Mutational analysis of a minibinder against conserved oligomeric Golgi complex subunit 6

The target is conserved oligomeric Golgi complex subunit 6 from Tylenchina.

Target sequence: MLNCLNAIKSVIILYQYTDTKLEMIKAQIDANEDVLVSEQASLILTKTGLVEIYTKCLAHQPNQGPLSKISGMEAERISSAVSLFNAFLERPDGYQCNQVAKISSTRIRESIQVRTMDNVIRAYNVILTKIKNPDNLYPEVNMKTVEEIKEILK

Starting binder sequence: SSIDEELKRALDEIEKLPDEDEAKKKLKELGRYVEKIVKEDPNVSPVVRKIWTLLVLYEIQGGEIGAKRLAATIKRIIAKLEASM

In silico complex, binder last:
Amino acid sequence: MLNCLNAIKSVIILYQYTDTKLEMIKAQIDANEDVLVSEQASLILTKTGLVEIYTKCLAHQPNQGPLSKISGMEAERISSAVSLFNAFLERPDGYQCNQVAKISSTRIRESIQVRTMDNVIRAYNVILTKIKNPDNLYPEVNMKTVEEIKEILK
Amino acid sequence: SSIDEELKRALDEIEKLPDEDEAKKKLKELGRYVEKIVKEDPNVSPVVRKIWTLLVLYEIQGGEIGAKRLAATIKRIIAKLEASM
Repeated sequence: MLNCLNAIKSVIILYQYTDTKLEMIKAQIDANEDVLVSEQASLILTKTGLVEIYTKCLAHQPNQGPLSKISGMEAERISSAVSLFNAFLERPDGYQCNQVAKISSTRIRESIQVRTMDNVIRAYNVILTKIKNPDNLYPEVNMKTVEEIKEILK
Repeated sequence: SSIDEELKRALDEIEKLPDEDEAKKKLKELGRYVEKIVKEDPNVSPVVRKIWTLLVLYEIQGGEIGAKRLAATIKRIIAKLEASM
């Protein structure tokens, strides 16, 4: 889909008086990119086990007690998900949607990858912030900083 | 299932709202509703489960692309999922 839409856009740009059609094609390209970004971010967080951890981090309120005492938020479960996330960082291609791998435009493929990783890192940072808060009573969990993750993904 | 169709209708209604701030409120409400369904029933359809995992990210993705555009994105993903089933 994206390769065909990008090729059509390139031809249409060469011909004047097509502003409405060009806007429609750009909107379709954006919609397809959004789908791939959303699917890849969801896939990475699901396969690393971070999706349920993130959900519980968002829902947690201080009156429920420390986050480490909430079912599903035990330090061992956090460490297991962090280990899977670190394995993803070492081999990110294993988590890529096949559709993204087939995109011929380097610009579009890199845009999707950058946006996907920004989404994942923002979710990770919500988790990291909660785990590092001393009120949540986590022992030392070996989580990379956001800066370390960004350096690995360069 | 009837829940599948209810959630798809809700996403369609959110996409069509004229006001982005109202769309943000409705999408957030939908996320809480779907989470409740998933927590209470371990046998939810693949459609319900997929909607839930995507709505988990609504704060991040709704902030990036807006709630109406996110609702449209989720609808496209669900249509693709159903076509493969």

All structures and effects on binding reported here are computational predictions, not measurements.

1. The first design carries the binder mutations L54R + R69S. L54, in helix 3, grazes target S38 and S42, while R69, in helix 4, forms a salt bridge with target D34 and lies near the like-charged target R115. The design ranks far worse than the starting binder, which remains the current lead. No reliable binding pose emerges. A long, charged arginine may fit poorly so close to the target helix, although the two mutations are not tested separately.

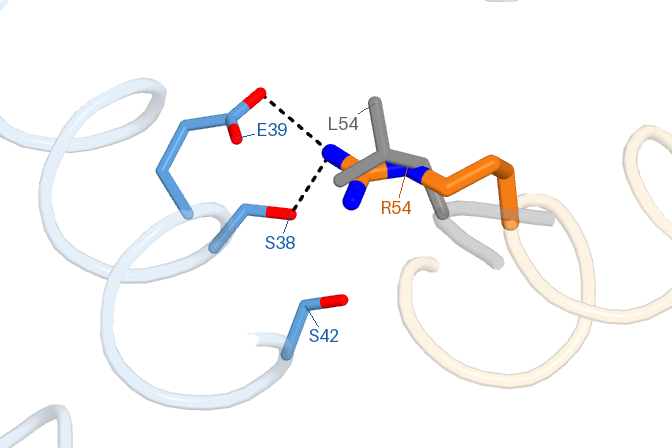
L54R beside target S38, E39 and S42, with the old side chain in gray, the new one in orange and target residues in blue. Only one of the repeated predictions is pictured each time, with dashes for its possible hydrogen bonds; the description keeps to bonds found in a majority of the models.

2. In L57E + K80R, the helix 3 leucine being replaced rests against target A41, L45 and Y54, and the helix 4 lysine pairs with target E39 and hydrogen-bonds to target Q99. This design ranks far worse than the current lead and is dropped. It cannot be placed on the target with confidence. Burying a carboxylate among nonpolar side chains is a plausible cause, but K80R may also contribute despite keeping its charge.

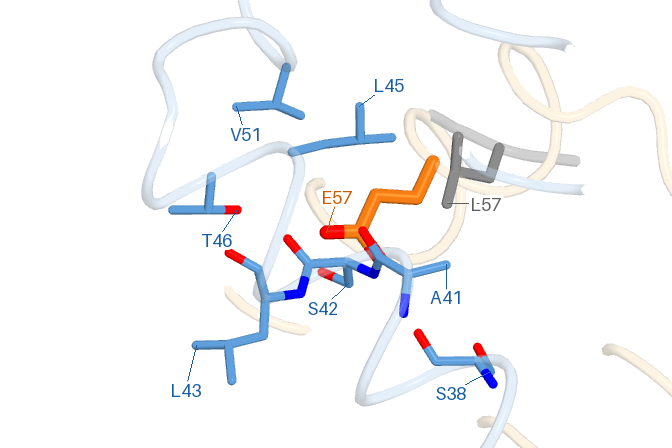
L57E overlaid on the earlier design's pose, with target S38, A41, S42 and L45 among the residues shown.

3. I65L alters a binder loop residue that lies against target D34. The design ranks better and becomes the current lead. Leucine keeps the D34 contact, while helix 3 shifts: binder W52, T53 and V56 gain contacts with target V51, S42 and T55, respectively. Binder L57 parts from target L45 and Y54, and binder Q61 loses its hydrogen bond to target S38. Moving the side-chain branch away from the backbone may let the loop seat the helix more favorably.

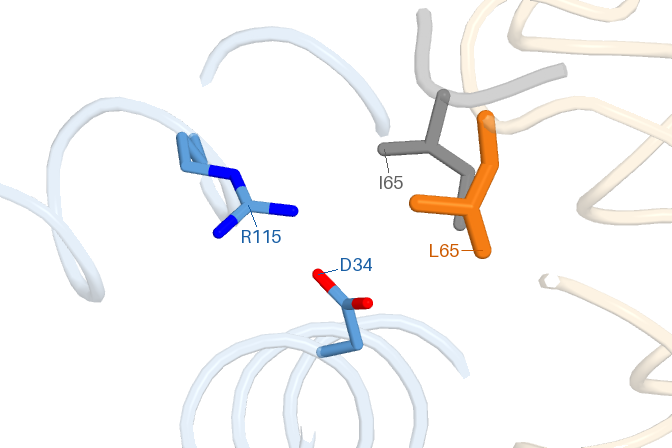
I65L with target D34 and R115.

4. K39E reverses a charge in binder helix 2, at a position with no persistent target contact. It ranks better than the current lead and is carried forward. The glutamate makes no lasting contact either, so the interface does not explain the gain. An effect on the binder's own charge balance is possible.

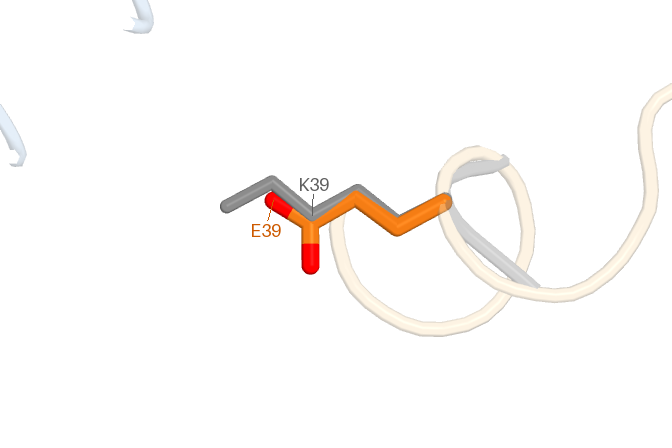
K39E, with no target residue near enough to be shown.

5. T73I replaces a helix 4 threonine that sits against target D34 and V35. The result ranks better and takes over as the current lead. Isoleucine touches the same residues. Elsewhere, hydrogen bonds form from binder K50 to target S42 and from binder R76 to target N32, binder W52 reaches target T55, and binder R69 is no longer close to target R115. A fully nonpolar side chain probably suits the V35 surface better than one bearing a hydroxyl.

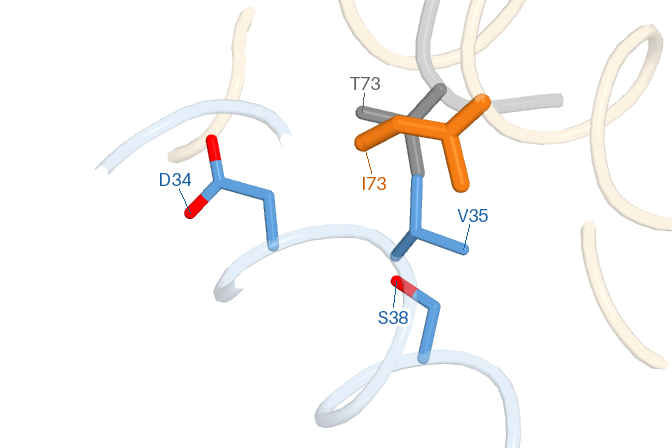
T73I with target D34, V35 and S38.

6. E35N removes a negative charge from binder helix 2, where the glutamate only brushes target T55. The ranking is essentially unchanged, and the mutation is not kept. Asparagine makes the same glancing contact, suggesting that this peripheral position contributes little.

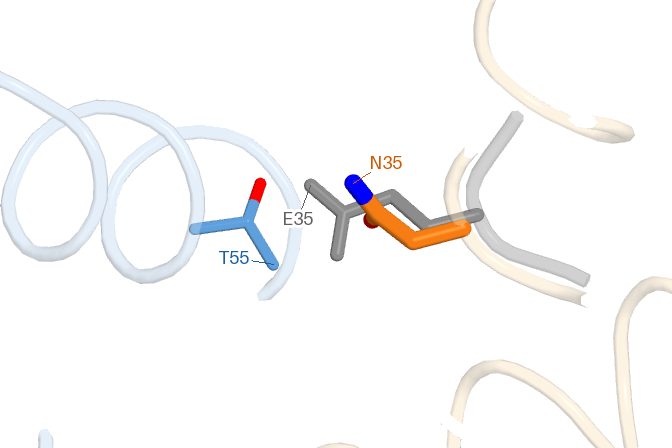
E35N with target T55.

7. I77Y introduces an aromatic ring in helix 4, where isoleucine fits against target V35, S38 and E39. The design ranks far worse, leaving the current lead in place. The prediction yields no dependable complex. Tyrosine is probably too bulky for a site where the binder and target helices meet closely.

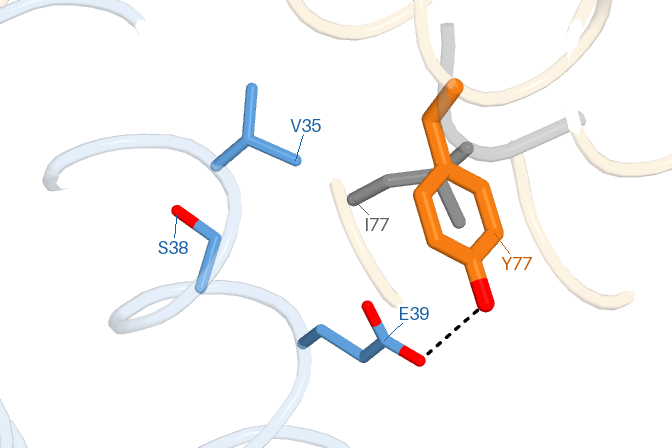
I77Y with target V35, S38 and E39.

8. E64Q neutralizes a binder loop glutamate that, in the current lead, forms a salt bridge with target R122. The two designs rank about equally, and E64 stays. Glutamine makes only light contact with target D118, N119 and R122. The salt bridge thus appears to add little to predicted binding, perhaps because water competes for both charges.

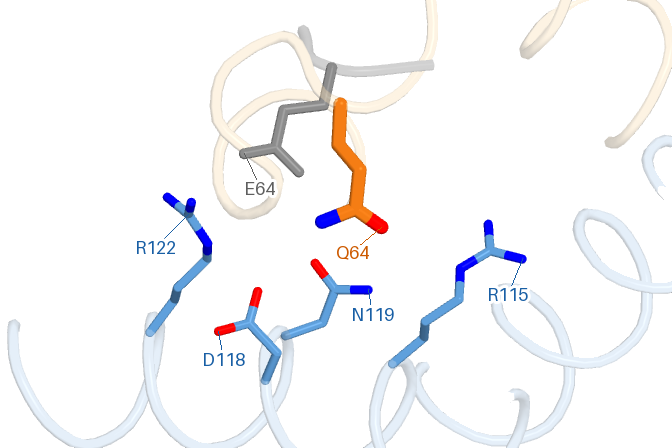
E64Q with target R115, D118, N119 and R122.

9. E59K + L70F changes a helix 3 glutamate that skims target Y54 and a helix 4 leucine with no consistent target contact. The pair ranks better, and both mutations enter the current lead. Binder K59 now lies against target L58, binder F70 reaches target S38, and binder Q61 gains packing with target N119. Lysine's aliphatic stem and the larger phenyl ring may each extend the contact surface, but the gain cannot be assigned to either alone.

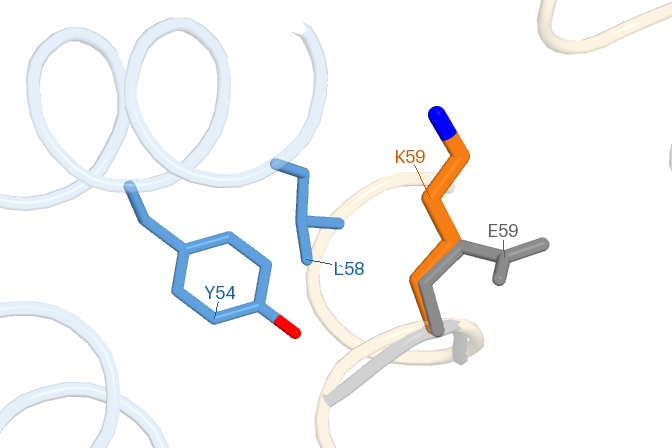
E59K with target Y54 and L58.

10. L57I + I60V makes two conservative changes in helix 3. In the current lead, L57 contacts target S38, A41 and N119, and I60 contacts target Y54, N119 and A123. The design ranks about the same and is not adopted. I57 exchanges target N119 for S42, while V60 keeps the partners of I60. Binder Q61 gains a hydrogen bond to target S38, but binder K50, T53 and L54 lose contacts with target S42, V51 and S38, respectively. These changes may offset one another, with both mutated sites still filled by aliphatic side chains.

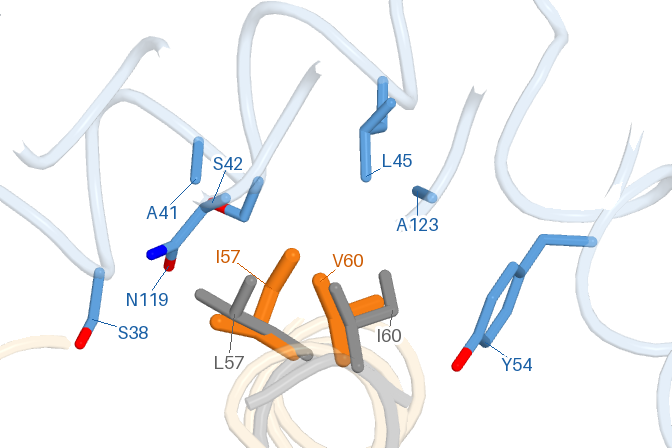
L57I + I60V with target S38, A41, S42, L45, Y54, N119 and A123.

11. R69L replaces the helix 4 arginine that pairs with target D34. It ranks level with the current lead, which is retained. Leucine makes only marginal contact with D34, and binder Q61 loses its packing against target N119. The salt bridge appears dispensable here. This points toward L54R as the likelier problem in design 1, although that design has a different background and a serine at position 69.

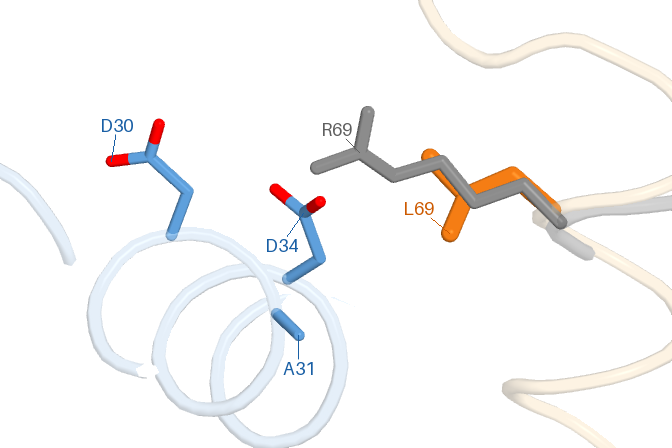
R69L with target D30, A31 and D34.

12. I73V shortens the helix 4 side chain that covers target D34 and V35. There is no appreciable change in rank, so I73 is kept. Valine holds the same contacts, although binder T53 disengages from target V51 and binder F70 from target S38. Because valine is close to threonine in size, the gain in design 5 probably owes more to nonpolar character than to added length.

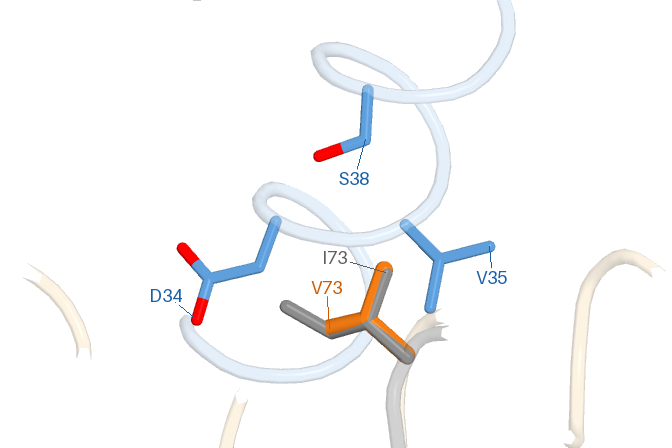
I73V with target D34, V35 and S38.

13. V56P substitutes a helix 3 valine that nestles among target V51, Y54 and T55. Against the current lead it ranks far worse and is discarded. Proline retains only Y54, through packing and a backbone hydrogen bond. Nearby contacts rearrange: binder T53 replaces binder K50 as the hydrogen-bond partner of target S42, binder L57 trades target A41 for S42, and binder Q61 bonds to target S38. Proline lacks the amide hydrogen that a helix needs, so it likely distorts helix 3 as well as covering less of the target.

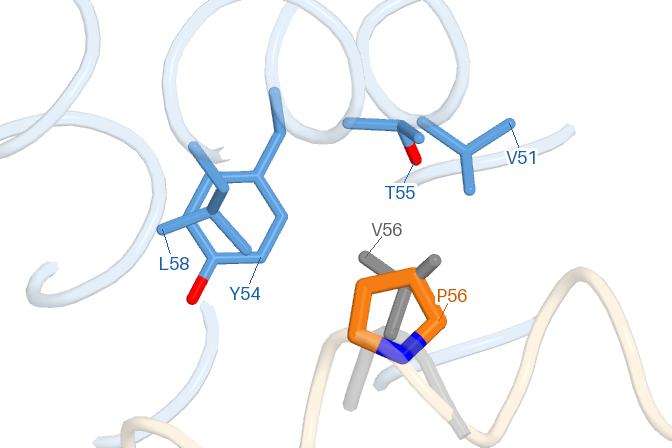
V56P with target V51, Y54, T55 and L58.

14. T53A trims a helix 3 threonine that contacts target S42 and V51. The design ranks on a par with the current lead and is not carried forward. Alanine only just reaches target S42, T46 and V51, and binder I60 and Q61 no longer pack against target N119. The threonine's contacts seem to make little net contribution.

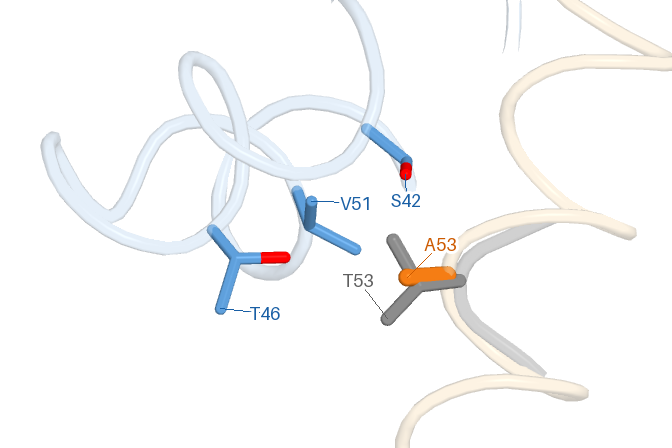
T53A with target S42, T46 and V51.

15. L57N places a polar side chain of similar size in helix 3, where leucine meets target S38, A41 and N119. It ranks worse, and the current lead stands. Asparagine hydrogen-bonds to the backbone of target S38 but does not reproduce the leucine's packing. Binder T53 switches from packing to hydrogen bonding with target S42, while binder K50 and L54 lose contact with target S42 and S38, respectively. Together with designs 2 and 10, this suggests that position 57 needs nonpolar bulk, for which hydrogen bonds are a poor substitute.

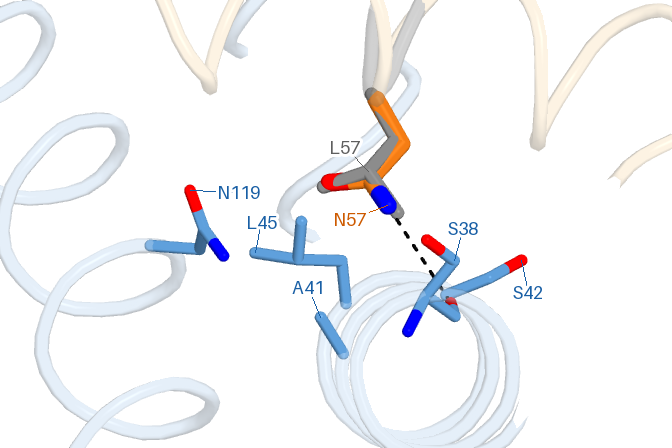
L57N with target S38, A41, S42, L45 and N119.

16. I60D puts an acidic residue in helix 3, where isoleucine sits among target Y54, N119 and A123. The design ranks far worse than the current lead and is set aside. No trustworthy bound arrangement is predicted. Since valine is tolerated in design 10, the likely cause is the loss of nonpolar packing and the cost of stripping water from a carboxylate beside Y54 and A123.

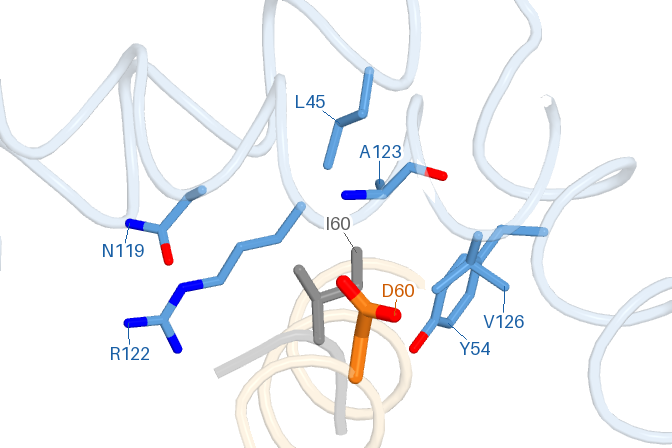
I60D overlaid on the earlier design's pose, with target L45, Y54, N119, R122, A123 and V126.

The best design overall is design 9, which carries K39E + E59K + I65L + L70F + T73I. It ranks far better than the starting binder, and its interface is predicted with confidence.

Final binder sequence: SSIDEELKRALDEIEKLPDEDEAKKKLKELGRYVEKIVEEDPNVSPVVRKIWTLLVLYKIQGGELGAKRFAAIIKRIIAKLEASM

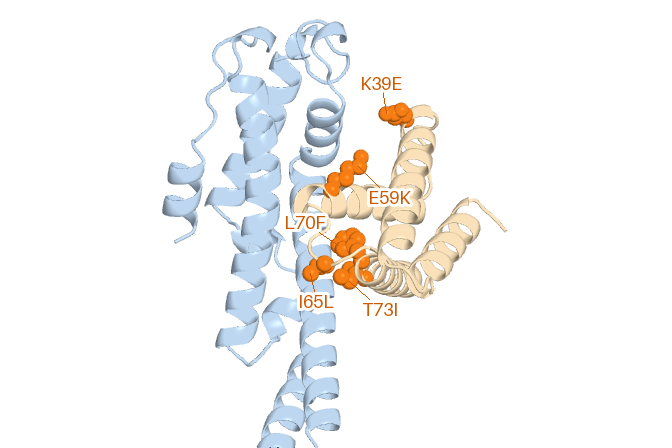
The final complex, with the target in pale blue, the binder in pale orange and side chains that differ from the start as orange spheres.

The predictions favor a binder that meets this helical target surface with closely fitting nonpolar side chains on helices 3 and 4. In helix 3, V56 covers target V51, Y54 and T55, L57 meets target S38, A41 and N119, and I60 occupies the site formed by target Y54, N119 and A123. Isoleucine at 57 and valine at 60 are tolerated together. In helix 4, isoleucine or valine at 73 and isoleucine at 77 suit the surface around target V35. Leucine is preferred to isoleucine at loop position 65, K59 and F70 are favored as a pair, and binder E39 helps for reasons the contacts do not reveal.

The salt bridges of binder E64 and R69 and the packing of binder T53 can each be given up at little predicted cost. Binder W52, against target V51, E52 and T55, and binder K80, paired with target E39, also belong to the interface, but neither is tested alone. The predictions disfavor polar or acidic residues at binder position 57, aspartate at 60, proline at 56 and a bulky tyrosine at 77, and, less certainly, arginine at 54.